A nanobody against an SRPBCC domain-containing protein

The target, an SRPBCC domain-containing protein from the Bacteroidota/Chlorobiota group, posed a problem of mixed chemistry. A proline-rich loop lay beside strands bearing valines, a threonine and a tryptophan, with a lysine and an arginine nearby. A binder had to cover the nonpolar surface while accommodating charges and exposed backbone. None of these binders was made or assayed, and every structure and outcome is a computed prediction.

Target sequence: MKKSDPPIVIKTSFDIGTATLWKALTHLPEMKNWYFEMLEAFEARKGFKTSFKVNSEDRTFTHIWEVTEVVPGEKITYSWHFEEYPGSSTSTFEISGTDHQSELVLTVWVQEDFPPGIPEFKRESCIGGWEYFLHGNLKNYLSA

Starting nanobody: EVQLVESGGGLVQAGGSLRLSCVASGINISYHYFAWYRQPPGNERDWVATIYEDLKYYADSVKGRFTVSRDNAKNTLYLQMNSLEPEDTATYYCWDEKYDIWGQGTLVTVSS

A model of the two together, with the target as the first chain:
Amino acid sequence: MKKSDPPIVIKTSFDIGTATLWKALTHLPEMKNWYFEMLEAFEARKGFKTSFKVNSEDRTFTHIWEVTEVVPGEKITYSWHFEEYPGSSTSTFEISGTDHQSELVLTVWVQEDFPPGIPEFKRESCIGGWEYFLHGNLKNYLSA
Amino acid sequence: EVQLVESGGGLVQAGGSLRLSCVASGINISYHYFAWYRQPPGNERDWVATIYEDLKYYADSVKGRFTVSRDNAKNTLYLQMNSLEPEDTATYYCWDEKYDIWGQGTLVTVSS
Repeated sequence: MKKSDPPIVIKTSFDIGTATLWKALTHLPEMKNWYFEMLEAFEARKGFKTSFKVNSEDRTFTHIWEVTEVVPGEKITYSWHFEEYPGSSTSTFEISGTDHQSELVLTVWVQEDFPPGIPEFKRESCIGGWEYFLHGNLKNYLSA
Repeated sequence: EVQLVESGGGLVQAGGSLRLSCVASGINISYHYFAWYRQPPGNERDWVATIYEDLKYYADSVKGRFTVSRDNAKNTLYLQMNSLEPEDTATYYCWDEKYDIWGQGTLVTVSS
């Protein structure tokens, strides 16, 4: 993935209100249920930083996040890079809807080029991972 | 089968405008992620603009000058290009992300 690439954009709709969706996206105990269970800390506050490790095949990905923008109940952006590899991106979650129906738009922008030849950094792999989280895990979590 | 066909390219003076069309056949474009790319002579393809449902995104180099749009009834995507500059000279392609298919391209030449 390169800085010159188009953004990744994924839309998902839910039969729950925007406040419930916002809590699922920003409340650590909920994030551990659908997103990353190894998350140790998260706060929806500009400047908040967190780190956690994920292993994929025989590679380790130490995730480093910094929250860069928060509009409470509506929008959160955090930067995303890995200790082991060059490259960085931003992930923006935007919420719209009512108290009983909501829509999520995820937009991912590459800020610094990721290395070629790493399977996890292919655009298709990244899209597949986000669909797994948002269309799969988050949908199931919020349907329970 | 599934095809994308660009048209509307040509020669235009700097500061001028063009509208490109991308006609899709064999697919319903209503919910697909589509992008416009351009390939300047002797260079790689560069992303220009994206349309995904009612969401629109632009490369920094064209933001404010170009507008992407869709007519679902005509199964057609558009790229409106205003305030054209010589650096906009390229072959323009449309791309469907889901099927990973490209049109054959339409040439835009911007003279100074």

Residues are numbered sequentially along each chain, without an antibody numbering scheme. At each step a script edited the incumbent, the best design so far, and the variant was compared with it.

1. Y52D/E53D changed two CDR2 residues. Y52 had rested against target V9 and K11, and E53 had formed a salt bridge with K11. The variant was predicted to be a much weaker binder than the incumbent and was discarded. No reliable pose emerged. Aspartate offers little nonpolar surface to a valine and has less reach than glutamate, so either edit could have been responsible.

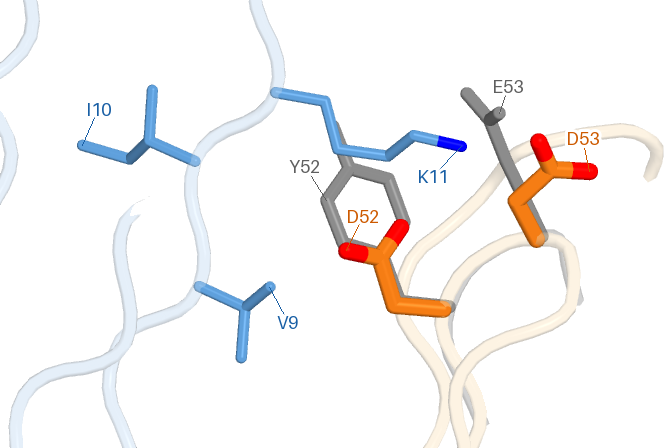
Y52D/E53D laid onto the incumbent's pose near target V9, I10 and K11, with old side chains gray, new ones orange and target residues blue. Each close-up shows one of several predicted models, with close polar atoms joined by dashes; the discussion ignores those that don't recur across predictions.

2. T50M/L55M placed two methionines in CDR2. T50 had only grazed target P6 and P7, while L55 had lain against K11 and V105. In the model, the edits made the nanobody bind about as before, and the incumbent stayed. M50 covered both prolines and V9, and M55 added V9 to the leucine's contacts. Hydrogen bonds to the target were rearranged, but binder Y52 and D54 lost their interactions with K11. Gains and losses may have cancelled.

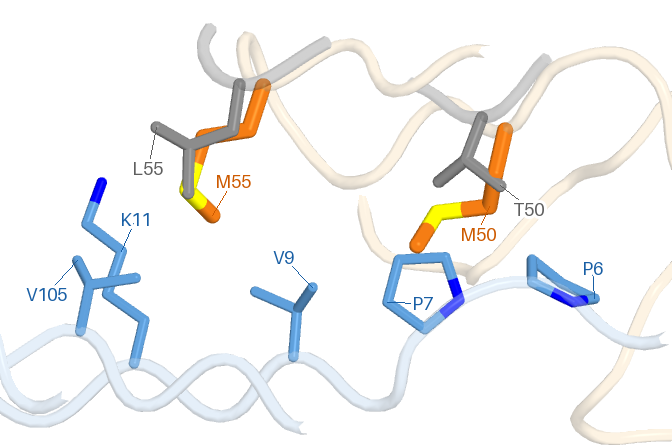
T50M/L55M with target P6, P7, V9, K11 and V105.

3. Y33R/Y57V replaced two tyrosines. Y33, in CDR1, had touched target V9 and hydrogen-bonded to R123 and the P7 backbone. Y57, in CDR2, had covered P7, V9, T107 and W109 and hydrogen-bonded to T107. Predicted affinity turned out far lower, and the edits were dropped. The complex could not be modelled with confidence. Valine probably could not span the tyrosine's patch, and arginine may have been repelled by target R123.

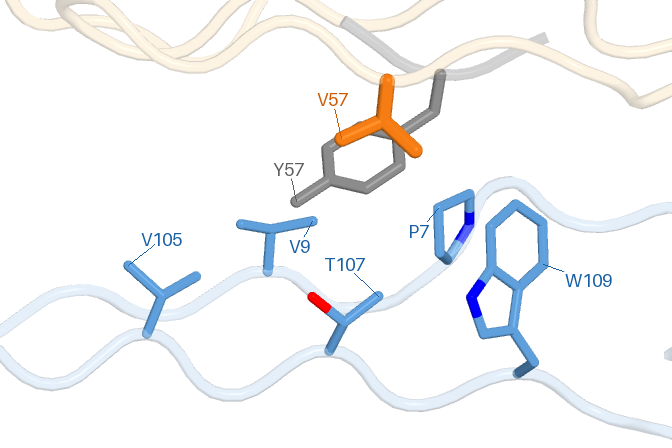
Y57V with target P7, V9, V105, T107 and W109.

4. L55Y/Y57L exchanged the CDR2 leucine beside target K11 and V105 with the tyrosine over the P7-to-W109 patch. The variant was modelled as a far weaker binder and was set aside, having no dependable pose. Composition was unchanged, so placement evidently mattered. A ring may have crowded position 55, or leucine may have fitted poorly where a flat ring had lain.

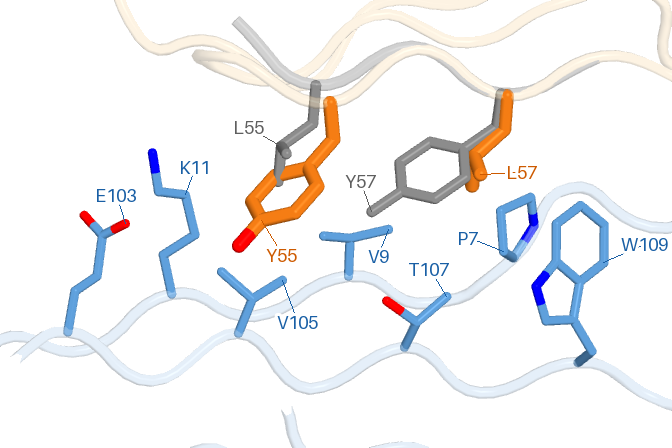
L55Y/Y57L laid onto the incumbent's pose, with target P7, V9, K11, V105, T107 and W109.

5. Y33S/E97D shortened both binder residues that met target R123: Y33, which also touched P7 and V9, and the salt-bridging E97 of CDR3. The pair made predicted binding much worse and was rejected. No trustworthy pose remained. Aspartate kept the charge but may have fallen short of the arginine, although its effect could not be separated from that of the serine.

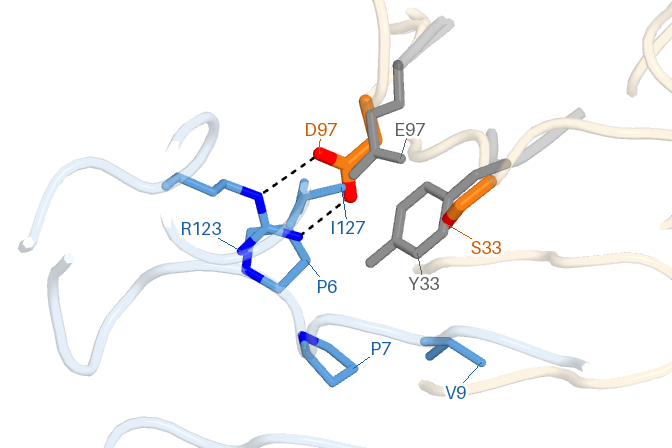
Y33S/E97D with target P6, P7, V9, R123 and I127.

6. I29V/Y52V trimmed CDR1 residue I29, which had no steady target contact, and Y52, which lay on target V9 and K11. Computed affinity came out lower, and the incumbent stood. V52 still touched V9 but no longer K11, V29 remained out of contact, and framework W47 lost its packing against target D5. The smaller contact area might have contributed, but neither edit was isolated.

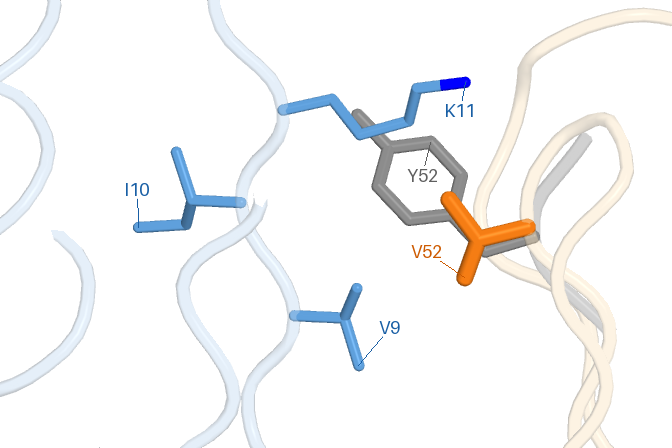
Y52V with target V9, I10 and K11.

7. T50V/Y52V again replaced the tyrosine over target V9 and K11, this time along with the threonine at the edge of P6 and P7. The variant was predicted to be a stronger binder and became the incumbent. V52 touched V9, V50 still only brushed the prolines, and binder W47 gained a hydrogen bond to the target's S4 backbone. Valine resembles threonine with a methyl in place of the hydroxyl, which plausibly suited the nonpolar proline rings. Since steps 6 and 7 shared Y52V, their difference lay in the accompanying edits.

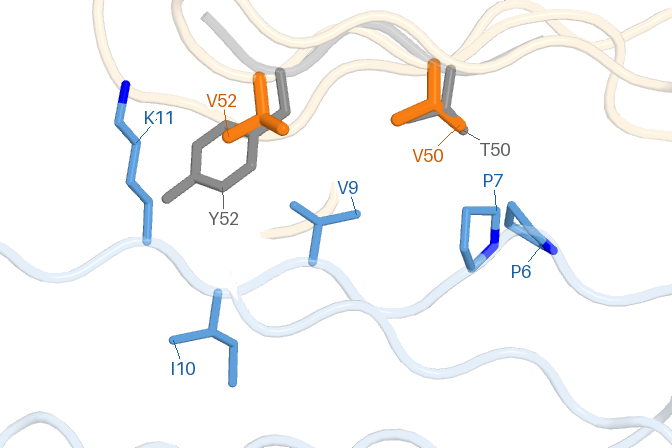
T50V/Y52V with target P6, P7, V9, I10 and K11.

8. L55F/Y57F introduced two phenylalanines. In the new incumbent, L55 touched target V105, and Y57 covered P7, V9 and T107, hydrogen-bonding to the last. The edits made modelled binding far worse and were not kept. No pose could be assigned with confidence. Position 57 had lost only a hydroxyl, so either that group mattered or, as suspected in step 4, position 55 had little room for a ring.

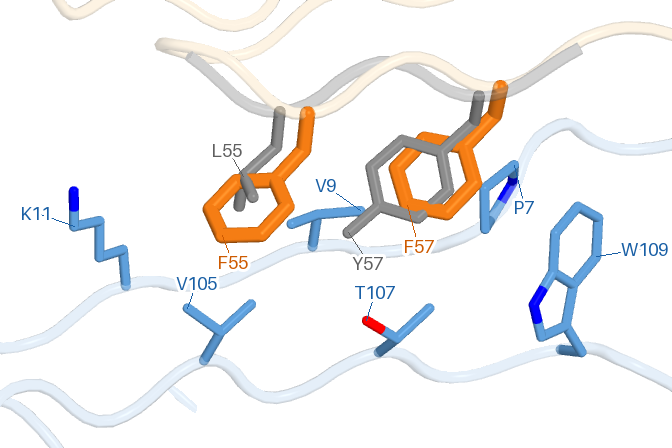
L55F/Y57F with target P7, V9, K11, V105, T107 and W109.

9. Y33I/Y57L put aliphatic side chains in place of the tyrosines that shared target P7 and V9 and hydrogen-bonded to R123 and T107, respectively. Expected affinity fell sharply, and the incumbent remained. The variant found no convincing pose. Nonpolar character alone apparently could not replace the shape or polarity of at least one tyrosine.

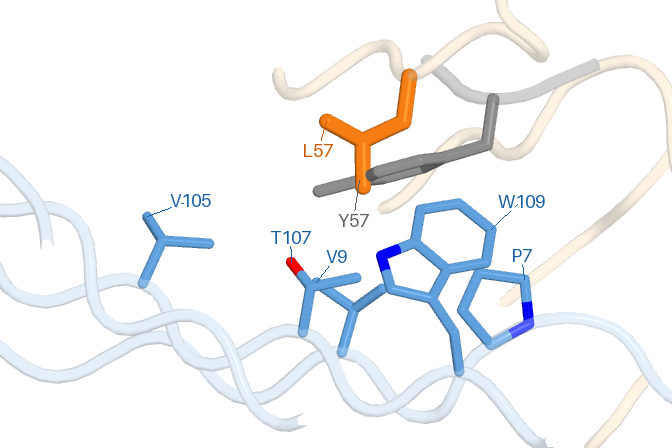
Y57L with target P7, V9, V105, T107 and W109.

10. Y33I/Y57F altered the same tyrosines over target P7 and V9 but retained a ring at 57. This variant was computed to be a much weaker binder and was discarded, again without a reliable pose. The ring was not enough to rescue it, leaving both I33 and the missing hydroxyl at 57 as possible causes.

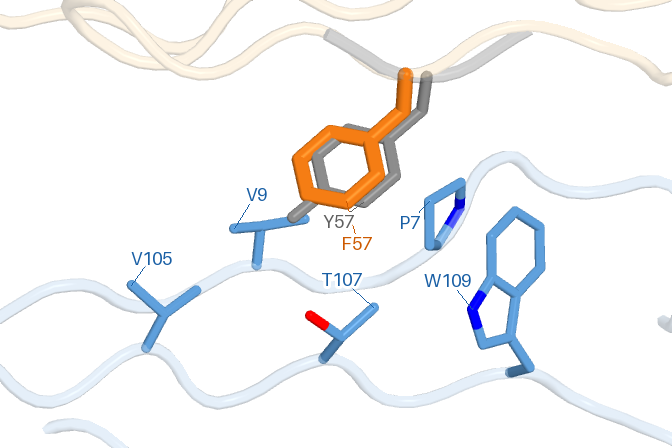
Y57F with target P7, V9, V105, T107 and W109.

11. Y33W/D54Q enlarged the ring beside target P7, V9 and R123 and neutralized a CDR2 aspartate that had paired with K11. The edits made the nanobody bind far worse in the prediction and were dropped. Its placement on the target was uncertain. Tryptophan may have been too bulky, and glutamine could not preserve the salt bridge.

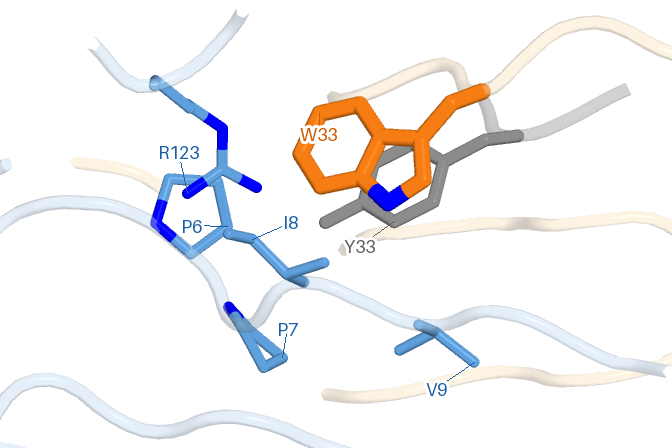
Y33W with target P6, P7, I8, V9 and R123.

12. N28I/Y33T changed two CDR1 residues. N28 had no steady target contact, whereas Y33 had engaged target P7, V9 and R123. Predicted affinity turned out higher, and both edits were carried forward. Neither new residue touched the target steadily. Instead, framework Y37 gained packing and a hydrogen bond with target D5, and framework D46 met S4. The hydrogen bonds from binder W47 to S4 and Y57 to T107 disappeared, as did E53's packing on K11. The nanobody may have settled toward the loop, though the contacts did not show which edit was responsible. Y33 was therefore replaceable, and earlier failures could have reflected the particular substitutes or their partner edits.

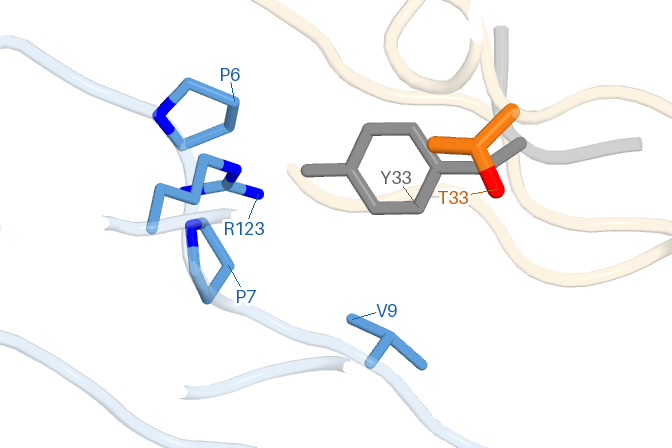
Y33T with target P6, P7, V9 and R123.

13. E53D/Y57D shortened a glutamate that now scarcely reached target K11 and replaced the tyrosine covering P7, V9, T107 and W109. The variant was predicted to be a far weaker binder and was rejected. It had no credible pose. A small, charged side chain on a largely nonpolar patch seemed the likelier cause, although E53D had also been part of the loss in step 1.

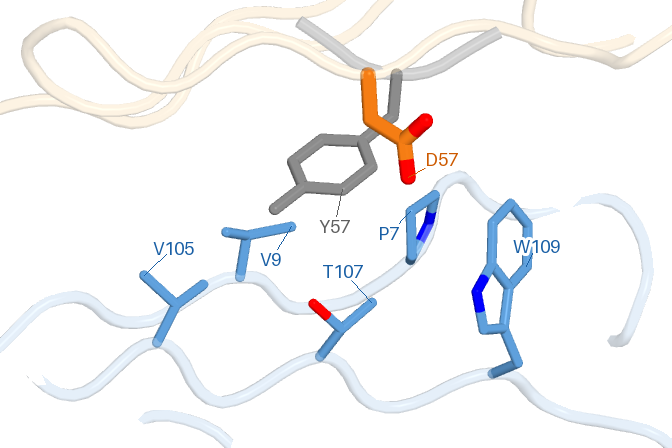
Y57D with target P7, V9, V105, T107 and W109.

14. V50T/E97Q restored threonine where V50 now sat against target P6 and P7, and neutralized E97, which paired with R123 and touched I127. The edits made computed binding much worse, and the incumbent was retained. No dependable pose was found. Since earlier designs had bound in the model with T50, loss of the salt bridge was the more plausible explanation.

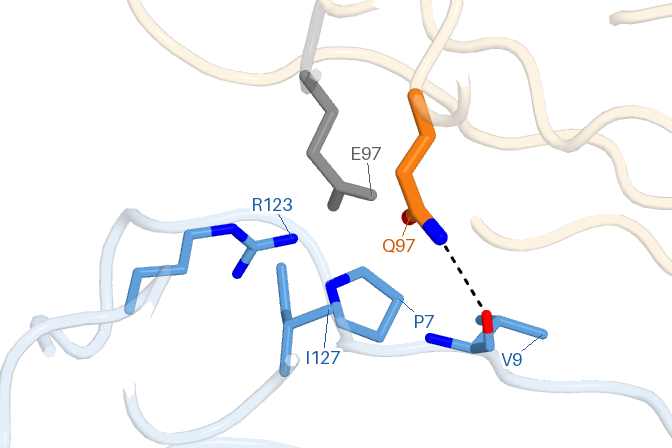
E97Q with target P7, V9, R123 and I127.

15. I29V/F34L reduced two CDR1 side chains, neither in steady contact with the target. Modelled affinity came out higher, and the variant became the incumbent. Both positions stayed out of contact, but W95 in CDR3 gained packing on target P6. Repacking within the nanobody may have repositioned that tryptophan, though the contacts did not establish this. I29V had now accompanied both a loss and a gain.

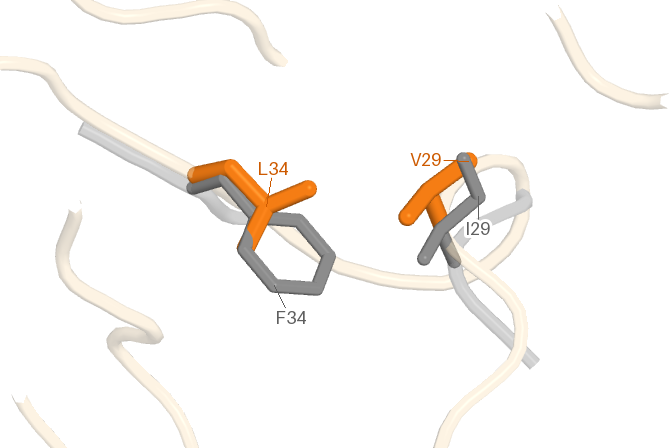
I29V/F34L, with no target residue close enough to be drawn.

The best design overall carried N28I/I29V/Y33T/F34L/T50V/Y52V. It had a confidently modelled interface and was predicted to bind far better than the starting nanobody.

Final sequence: EVQLVESGGGLVQAGGSLRLSCVASGIIVSYHTLAWYRQPPGNERDWVAVIVEDLKYYADSVKGRFTVSRDNAKNTLYLQMNSLEPEDTATYYCWDEKYDIWGQGTLVTVSS

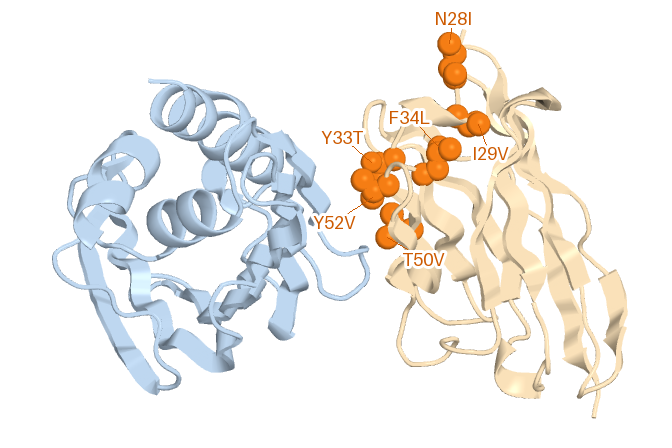
The final complex, with the target pale blue, the binder pale orange and side chains that differ from the start as orange spheres.

The predictions favored a binder that covered the target's S4–P7 loop with framework Y37, D46 and W47, supplying aromatic surface and hydrogen bonds, with V50 and W95 also against the proline segment. On the strands, they favored aliphatic side chains at binder positions 52 and 55, facing V9 and V105, and tyrosine at 57 across P7, V9, T107 and W109. They also favored acidic partners for the target's charges: E53 and D54 for K11, and E97 for R123. Position 33 needed no steady contact and accepted threonine alongside N28I.

The predictions disfavored every variant that replaced Y57, put a ring at 55, or shortened or neutralized one of those acids. Because all edits came in pairs, these are cautions about likely causes, not effects established for single residues.